# A minibinder against a YkgJ family cysteine cluster protein

The surface covered by the binder was mainly a helical stretch near the C-terminal end of the target sequence, where leucines and phenylalanines lay among arginines, together with a neighbouring strand and loop. The target was a YkgJ family cysteine cluster protein from Candidatus Thermoplasmatota, possibly a single domain of it. The binder, 87 residues long, met it with its second and third helices and a C-terminal tail.

Target sequence: MLKFECLFCEKCCYFEDEEEMPVVFEDEVRRLRALRDDLEFVPFGDGRYRWIIRGYCPFFDREKRRCKIHEHKPTSCRIYPLILMGDGNLAISEECEWVKEHPEVKEMEFRELLLVFEDEFRALFRRLLGFVNK

Starting binder: NALKDIIVILRQILKEINSGKNYSTLSILFAQAYEKFEEELEEEEEIDDEERELIVDAYVLFQKILLKLIKLQQKDSSRRKFIILSK

Computed backbone of the complex, before any changes:
């Protein structure tokens, strides 16, 4: 059974297109700001924010190819290569090296994707459940 | 079987949401069902094909219910829709 397994590429931590920049929630904004004071967030107005990153994420260790704050990663980073878009749609990143090696996932039905990206969907559902219940 | 019981609960929640029942009560019941589902997954040491299908069925129901709850919340907030789509 095919299951996503991170290859530790840098693509989850490099940003050019605004549509793919992380969508973060209010508690995540507070947590990130506690770690650095130079971060920029643009509100959607409903408790979600766009985290503005141009180029490499400030928390990405380019030598180790690892996030420096893995315990504090926002949901958007935990669910990569799934991308939560600003309009609420879910996309799959074509830049992820694992996705490039398994391009068939882009043609899969949702039931199959749930198994391939099970850990990522669990993280996403837990976040969305908390969001709708606050 | 606990997974089957959870699926029955989730189907009832989805049915009541579709009929316009009390949103905040259903949201609480949904959160409780999800917590029980997570507990059940942590207790499983070995998953056979039948249990895997039940787990997938539960995830599909969670996604459907989440989409409904998000739509109701967005209608009140008027900003953006959350849509979780497979292609």
């Amino acid at each position: 059974m095919l299951k996503f397994e991170c290859l530790f590429c840098e693509k989850c931590c490099y940003f050019e297109d605004e549509e793919e920049m992380p969508v973060v929630f209010e508690d995540e904004v507070r947590r990130l700001r506690a770690l650095r004071d130079d971060l920029e967030f643009v509100p959607f107005g409903d408790g979600r924010y766009r985290w503005i990153i141009r180029g490499y994420c400030p928390f990405f260790d380019r030598e180790k190819r690892r996030c420096k704050i893995h315990e504090h990663k926002p949901t958007s980073c935990r669910i990569y290569p799934l991308i939560l878009m600003g309009d609420g749609n879910l996309a799959i990143s074509e830049e992820c090296e694992w996705v490039k090696e398994h391009p068939e996932v882009k043609e899969m039905e949702f039931r199959e994707l749930l198994l391939v990206f099970e850990d990522e969907f669990r993280a996403l559902f837990r976040r969305l459940l908390g969001f709708v219940n606050k | 079987n606990a997974l089957k019981d959870i699926i029955v609960i989730l189907r009832q929640i989805l049915k009541e949401i579709n009929s316009g029942k009390n949103y905040s009560t259903l949201s609480i019941l949904f959160a409780q069902a999800y917590e029980k589902f997570e507990e059940e997954l942590e207790e499983e040491e070995e998953i056979d094909d039948e249990e895997r299908e039940l787990i997938v069925d539960a995830y599909v129901l969670f996604q459907k219910i989440l989409l409904k709850l998000i739509k109701l919340q967005q209608k009140d907030s008027s900003r953006r829709k959350f849509i979780i789509l497979s292609k």

Every structure and outcome here reflects how a predictive model saw the interface, and none was measured in a laboratory. At each step, a script made substitutions in the baseline, meaning the best design up to that point.

## The hydrophobic patch and its margins

Step 1 combined F62V in helix 3 with I84L in the tail. Phe62 had made no lasting contact with the target, and Ile84 had only grazed its Gly88 and Leu90. Predicted binding was improved, and the variant became the baseline. Val62 now rested against target Phe125 and the binder's Leu84 against target Leu128. The binder's Gln73 also gained a hydrogen bond to the backbone of target Phe131, while its Tyr34 lost contact with target Arg126. A closer hydrophobic fit was the likely reason, though either substitution could have supplied it.

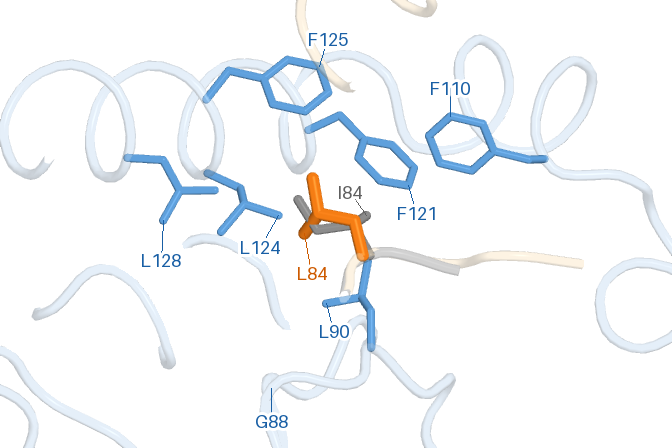
I84L near target Leu90, Phe110, Phe125 and Leu128, with the old side chain gray, the new one orange and target residues blue. Here and below, any dashes link polar atoms that lie close in one sampled model; the discussion ignores those that don't recur across predictions.

Step 2 introduced L41P in helix 2 and R80E in the tail. Leu41 had lightly touched target Glu118 and Arg122, and Arg80 had sat near the like charge of target Arg48. The variant ranked far lower and was discarded. The complex could not be modelled reliably. Proline disrupts the backbone hydrogen bonds of a helix, which may have outweighed any relief of charge repulsion, but the two effects were not separated.

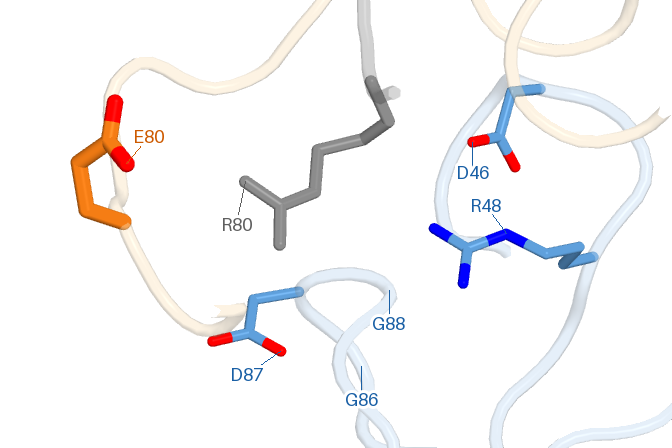
R80E near target Asp46, Arg48 and Asp87, with the variant laid onto the earlier design's pose.

Step 3 made S27A in helix 2, where the serine had formed a hydrogen bond with target Asn133. The predicted effect was positive, and the alanine was carried forward. Ala27 only brushed target Val132 and Asn133, but the tail made new contacts: Arg80 formed a salt bridge with target Asp46, Phe82 met target Leu84, and the binder's own Leu84 reached target Phe110. Alanine favors a helix more than serine does, so a steadier helix may have been worth more than the lost bond.

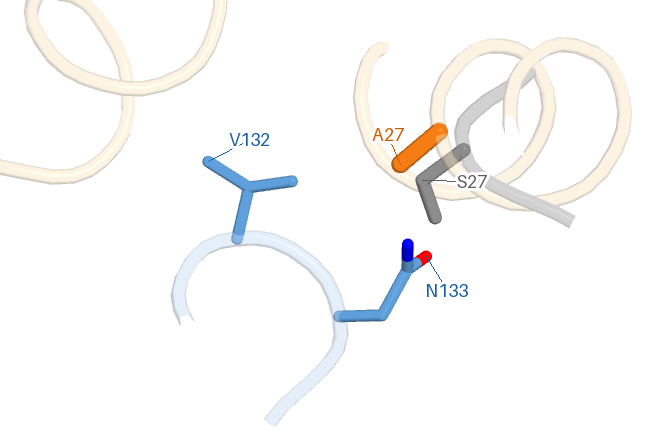
S27A beside target Val132 and Asn133.

Step 4 paired Y59G in helix 3 with F82A in the tail. Tyr59 had lain against target Leu114, Glu118, Arg122 and Phe125, with a hydrogen bond to Glu118, while Phe82 had covered target Leu84 and Leu128. The modelled interface deteriorated severely, and the baseline was kept. No dependable binding arrangement emerged. Removing both aromatic rings presumably left much hydrophobic surface uncovered, and glycine may also have loosened the helix.

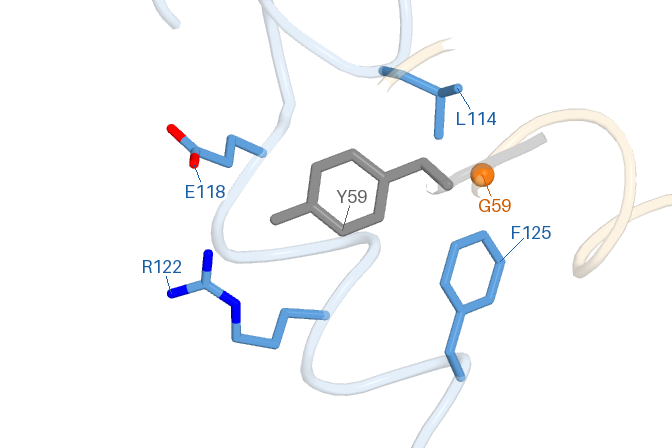
Y59G among target Leu114, Glu118, Arg122 and Phe125.

## The charged rim and the ends of helix 3

Step 5 brought together E53Y in helix 3 and K87E at the end of the tail. Glu53 had formed a salt bridge with target Arg111, and Lys87 had just reached target Lys106. The variant underperformed badly in silico and was dropped. Tyr53 hardly met Arg111, Glu87 found no regular partner, and the binder shifted. Its Lys81 and Phe82 moved against target Glu20, while its Glu38 lost target Arg122 and its Tyr59 lost target Glu118. Giving up the Arg111 salt bridge may have unsettled the binder, although the charge reversal in the tail could have contributed.

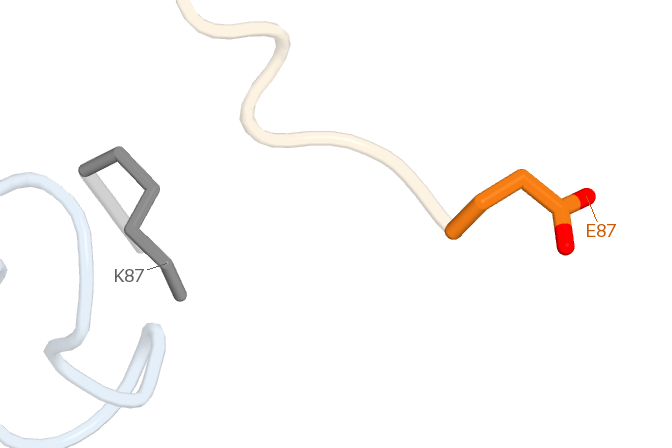
K87E, with the old binder laid onto the new pose and no target residue close enough to be drawn.

Step 6 made E35D in helix 2 and Q73K in helix 3. Glu35 had been paired with target Arg126, and Gln73 had touched target Val132 and hydrogen-bonded to the backbone of Phe131. This variant ranked higher and became the baseline. Asp35 kept the salt bridge, while Lys73 lay along Phe131 and bonded to the backbone of target Lys134. The binder's Ala27 backbone also bonded to target Asn133, its Tyr34 regained Arg126, and its Ile70 met Phe131. Lysine's greasy stem and charged tip plausibly suited this end of the target, but the shorter acid may have helped too.

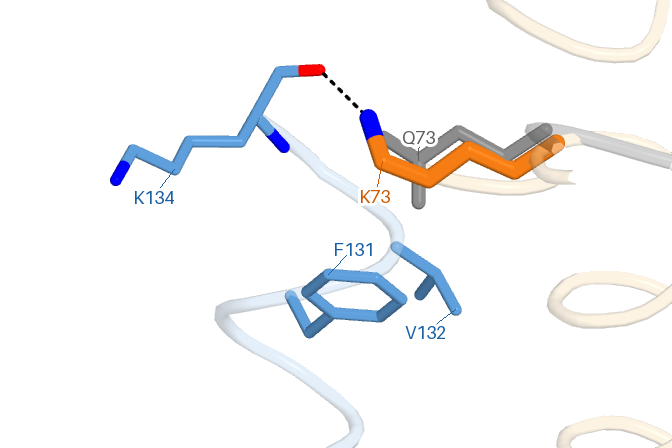
Q73K beside target Phe131, Val132 and Lys134.

Step 7 altered helix 3 with D57L and K73E. Asp57 had formed a salt bridge with target Arg111, and Lys73 had engaged target Phe131 and Lys134. Predicted binding was sharply reduced, so neither substitution was retained. Both new side chains were left without a consistent partner, and the binder's Gln74 lost a hydrogen bond to target Asp46. Leucine cannot pair with an arginine's charge, and glutamate cannot donate a hydrogen bond to a backbone oxygen, so either change could have been responsible.

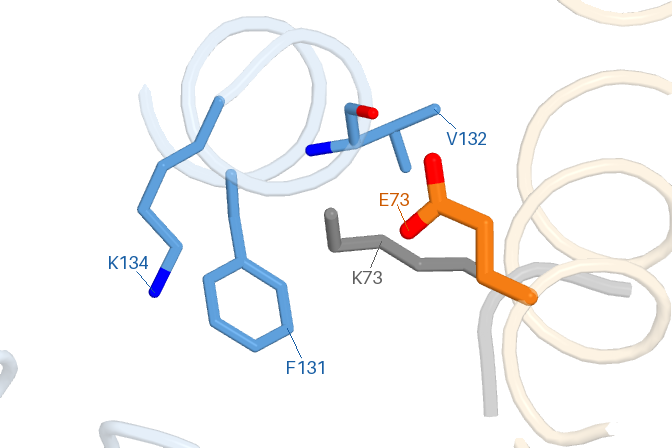
K73E near target Phe131, Val132 and Lys134.

## The face of helix 3 and the tail

Step 8 combined Y59D with L84I, which restored the starting residue in the tail. Tyr59 had spanned the patch from target Leu114 to Phe125, and the binder's Leu84 had touched target Phe110. The predicted effect was negative, and the baseline stood. Asp59 still touched Leu114 and Phe125 and formed a salt bridge with target Arg122, but it no longer bonded to Glu118. Ile84 disengaged, and the binder's Gln74 lost its bond to target Asp46. The new ion pair apparently could not make up for these losses.

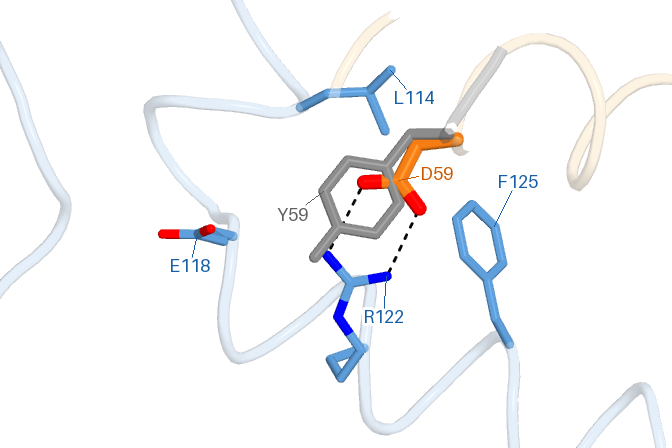
Y59D among target Leu114, Glu118, Arg122 and Phe125.

Step 9 made K87N at the binder's terminus, where the lysine had no persistent contact with the target. The variant ranked lower and was set aside. Asn87 had no such contact either, so the contacts did not explain the result.

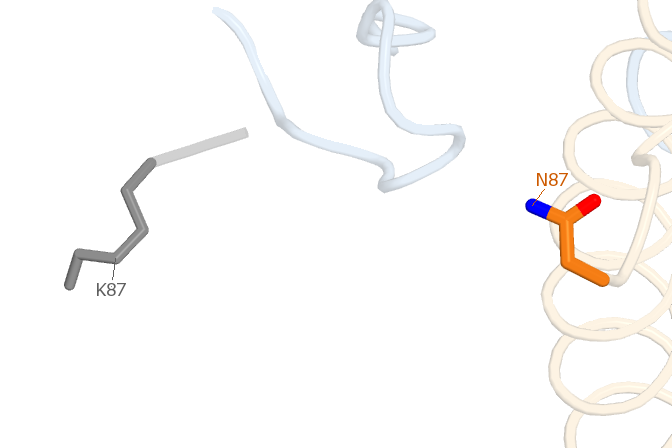
K87N, with the old binder laid onto the new pose and no target residue near enough to be drawn.

Step 10 introduced V62I in helix 3 and R80H in the tail. Val62 had touched target Phe125, and Arg80 had rested on target Phe44, close to the positive Arg48. Predicted binding was essentially unchanged, and the baseline stayed in place. Ile62 kept the Phe125 contact, and His80 lay against target Phe44 and Asp46. Both positions seemed to have some latitude, unless the two effects cancelled.

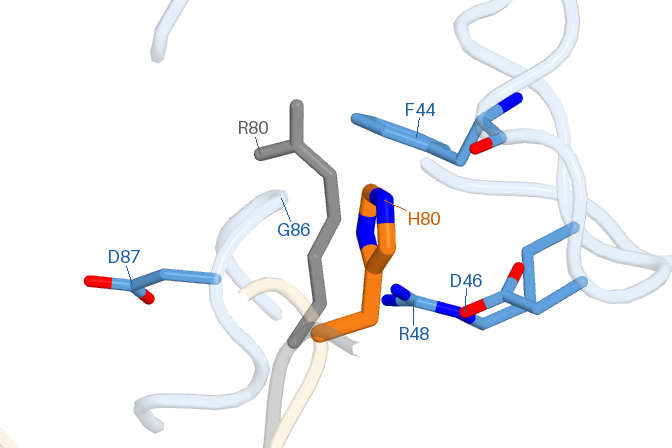
R80H near target Phe44, Asp46 and Arg48.

Step 11 placed E53K and L66P in helix 3. Glu53 had been paired with target Arg111, and Leu66 had nestled among target Phe125, Leu128 and Val132. The predicted effect was strongly negative, and the variant was rejected. The model could not place the binder with confidence. Lysine would be expected to repel Arg111, and proline to distort the helix over the hydrophobic patch. Either might have been enough.

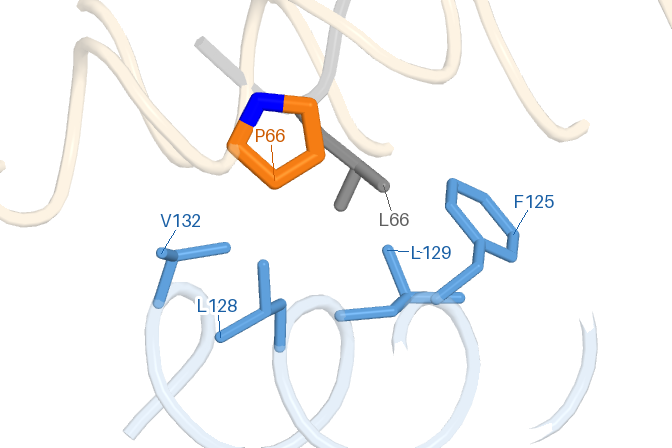
L66P among target Phe125, Leu128, Leu129 and Val132.

## Around the target's Arg122 and Phe125

Step 12 made L41I in helix 2, where the leucine now leaned against target Arg122. The variant ranked far below the baseline and was not kept. Ile41 made only glancing contact with the arginine, and the distant bond between binder Gln74 and target Asp46 disappeared. Isoleucine branches closer to the backbone, which may have shortened its reach and strained the helix, although the contacts only partly accounted for so large an effect.

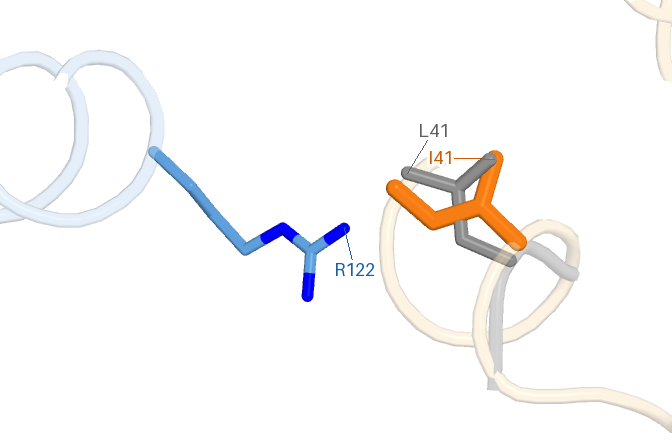
L41I beside target Arg122.

Step 13 paired Y59W with K81L in the tail. Tyr59 had combined its hydrophobic contacts with a hydrogen bond to target Glu118, while Lys81 had skimmed target Asp87, Gly88 and Asn89. The variant performed about as well as the baseline in silico and did not replace it. Trp59 preserved the hydrogen bond and the contacts with target Leu114, Arg122 and Phe125. Leu81 met target Arg48 and Phe131, but the binder's Ala27 and Gln74 lost their hydrogen bonds. Tryptophan, another aromatic hydrogen-bond donor, appeared able to do the tyrosine's job.

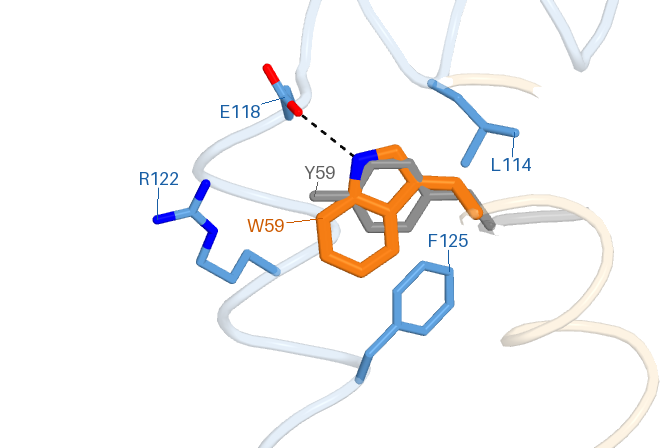
Y59W among target Leu114, Glu118, Arg122 and Phe125.

Step 14 made E42Q in helix 2, where the glutamate had formed a salt bridge with target Arg122. The modelled interface deteriorated, and Glu42 was retained. Gln42 scarcely reached the arginine. Because the two side chains are nearly the same size, the missing negative charge was the probable cause.

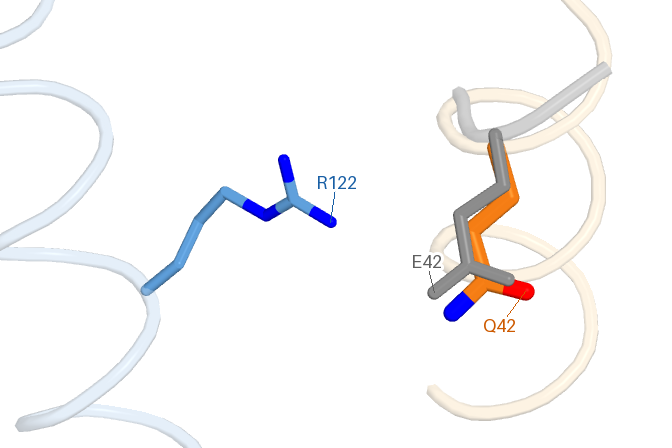
E42Q beside target Arg122.

Step 15 made Y34K in helix 2, replacing a ring that had lain across target Phe125, Arg126 and Leu129. Predicted binding was greatly reduced, and the tyrosine stayed. No trustworthy model of the complex was obtained. Lysine probably covered the patch poorly while bringing a positive charge close to target Arg122 and Arg126.

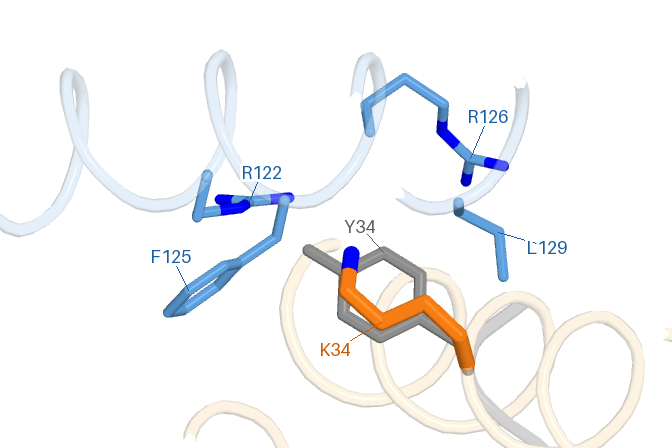
Y34K near target Arg122, Phe125, Arg126 and Leu129, with the variant laid onto the earlier design's pose.

Step 16 changed neighbours in helix 3 with Y59R and V60S. Tyr59 had contacted target Leu114, Glu118, Arg122 and Phe125, whereas Val60 had only fringed target Arg111 and Leu114. The variant underperformed by a wide margin and was discarded. Its position on the target was uncertain. Arginine could in principle have paired with Glu118, but repulsion from Arg122 and loss of the ring may have dominated. The serine's share was unknown.

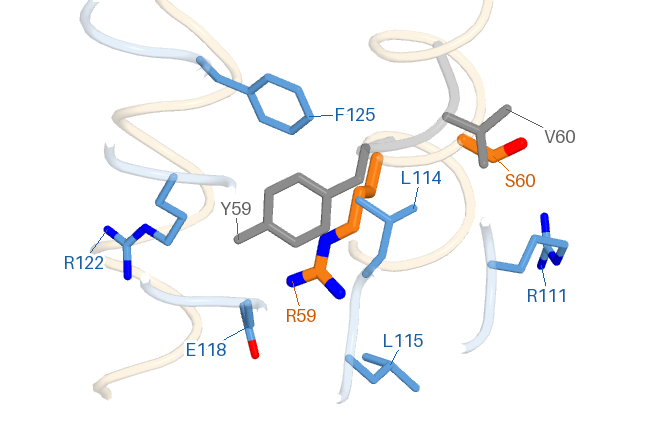
Y59R and V60S near target Arg111, Leu114, Glu118, Arg122 and Phe125, with the variant laid onto the earlier design's pose.

## The target's Leu129 and the strand edge

Step 17 made F30Y in helix 2, where the phenylalanine had rested against target Leu129. The variant ranked much lower, leaving the baseline as it was. Tyr30 still touched Leu129, so the contacts offered no explanation. The added hydroxyl may have been hard to accommodate in nonpolar surroundings.

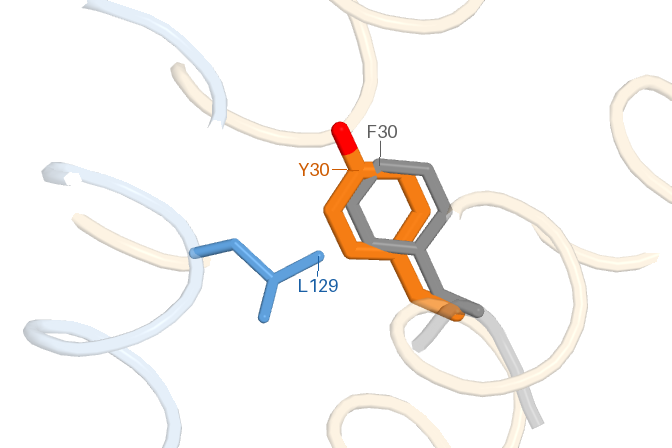
F30Y beside target Leu129.

Step 18 combined F30H with S86P in the tail. Phe30 had touched target Leu129, and Ser86 had lain against target Asn89 with a backbone-to-backbone hydrogen bond to Leu90. The predicted effect was negative, and neither substitution was adopted. His30 kept its contact, but Pro86 came away from the strand. The binder's Ala31, Ile70 and Gln74 lost contacts, while its Ile28 and Leu66 gained some. Proline lacks the amide hydrogen used in strand pairing, and histidine is more polar than phenylalanine, so both may have been costly.

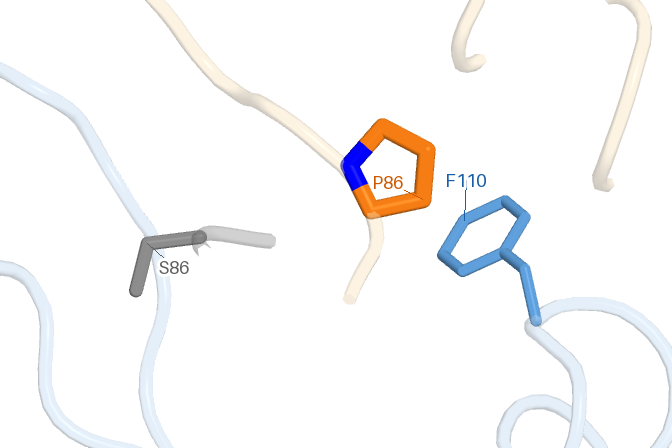
S86P near target Phe110, with the old binder laid onto the new pose.

## What the target wants from a binder

The best design was the baseline established in step 6, carrying S27A, E35D, F62V, Q73K and I84L. It ranked far higher than the starting design, and its interface was predicted with confidence.

Final binder: NALKDIIVILRQILKEINSGKNYSTLAILFAQAYDKFEEELEEEEEIDDEERELIVDAYVLVQKILLKLIKLKQKDSSRRKFILLSK

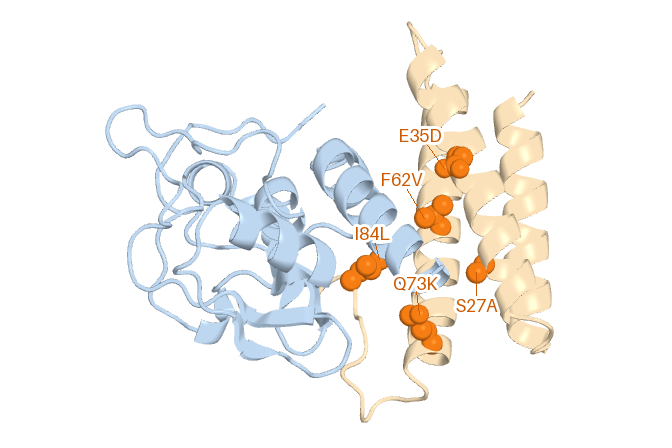
The whole final complex, with the target pale blue, the binder pale orange and side chains that differ from the start shown as orange spheres.

The predictions favored hydrophobic cover over the target's Leu114, Phe125, Leu128, Leu129 and Val132. On the binder, this meant phenylalanine at position 30, tyrosine at 34, an aromatic hydrogen-bond donor at 59, and aliphatic residues at 62, 66 and 70. Around that core, they favored acids facing the target's arginines: binder Asp35, Glu38 and Glu42 toward Arg122 and Arg126, and binder Glu53 and Asp57 toward Arg111. Only for Glu42 was the charge tested alone.

At the margins, the preferred design had Ala27, Leu41 against target Arg122, and Lys73 reaching target Phe131 and Lys134. Its tail paired backbone to backbone with target Gly88 and Leu90, while presenting its Phe82, Leu84 and Leu85 to nearby hydrophobic side chains.

The predictions argued against positive charges facing the arginines, the loss of acids or aromatic rings from the interface, and proline in the helices or the paired tail, though much of that evidence came from double substitutions. Even conservative changes called for caution, since L41I and F30Y each carried a large predicted cost on their own.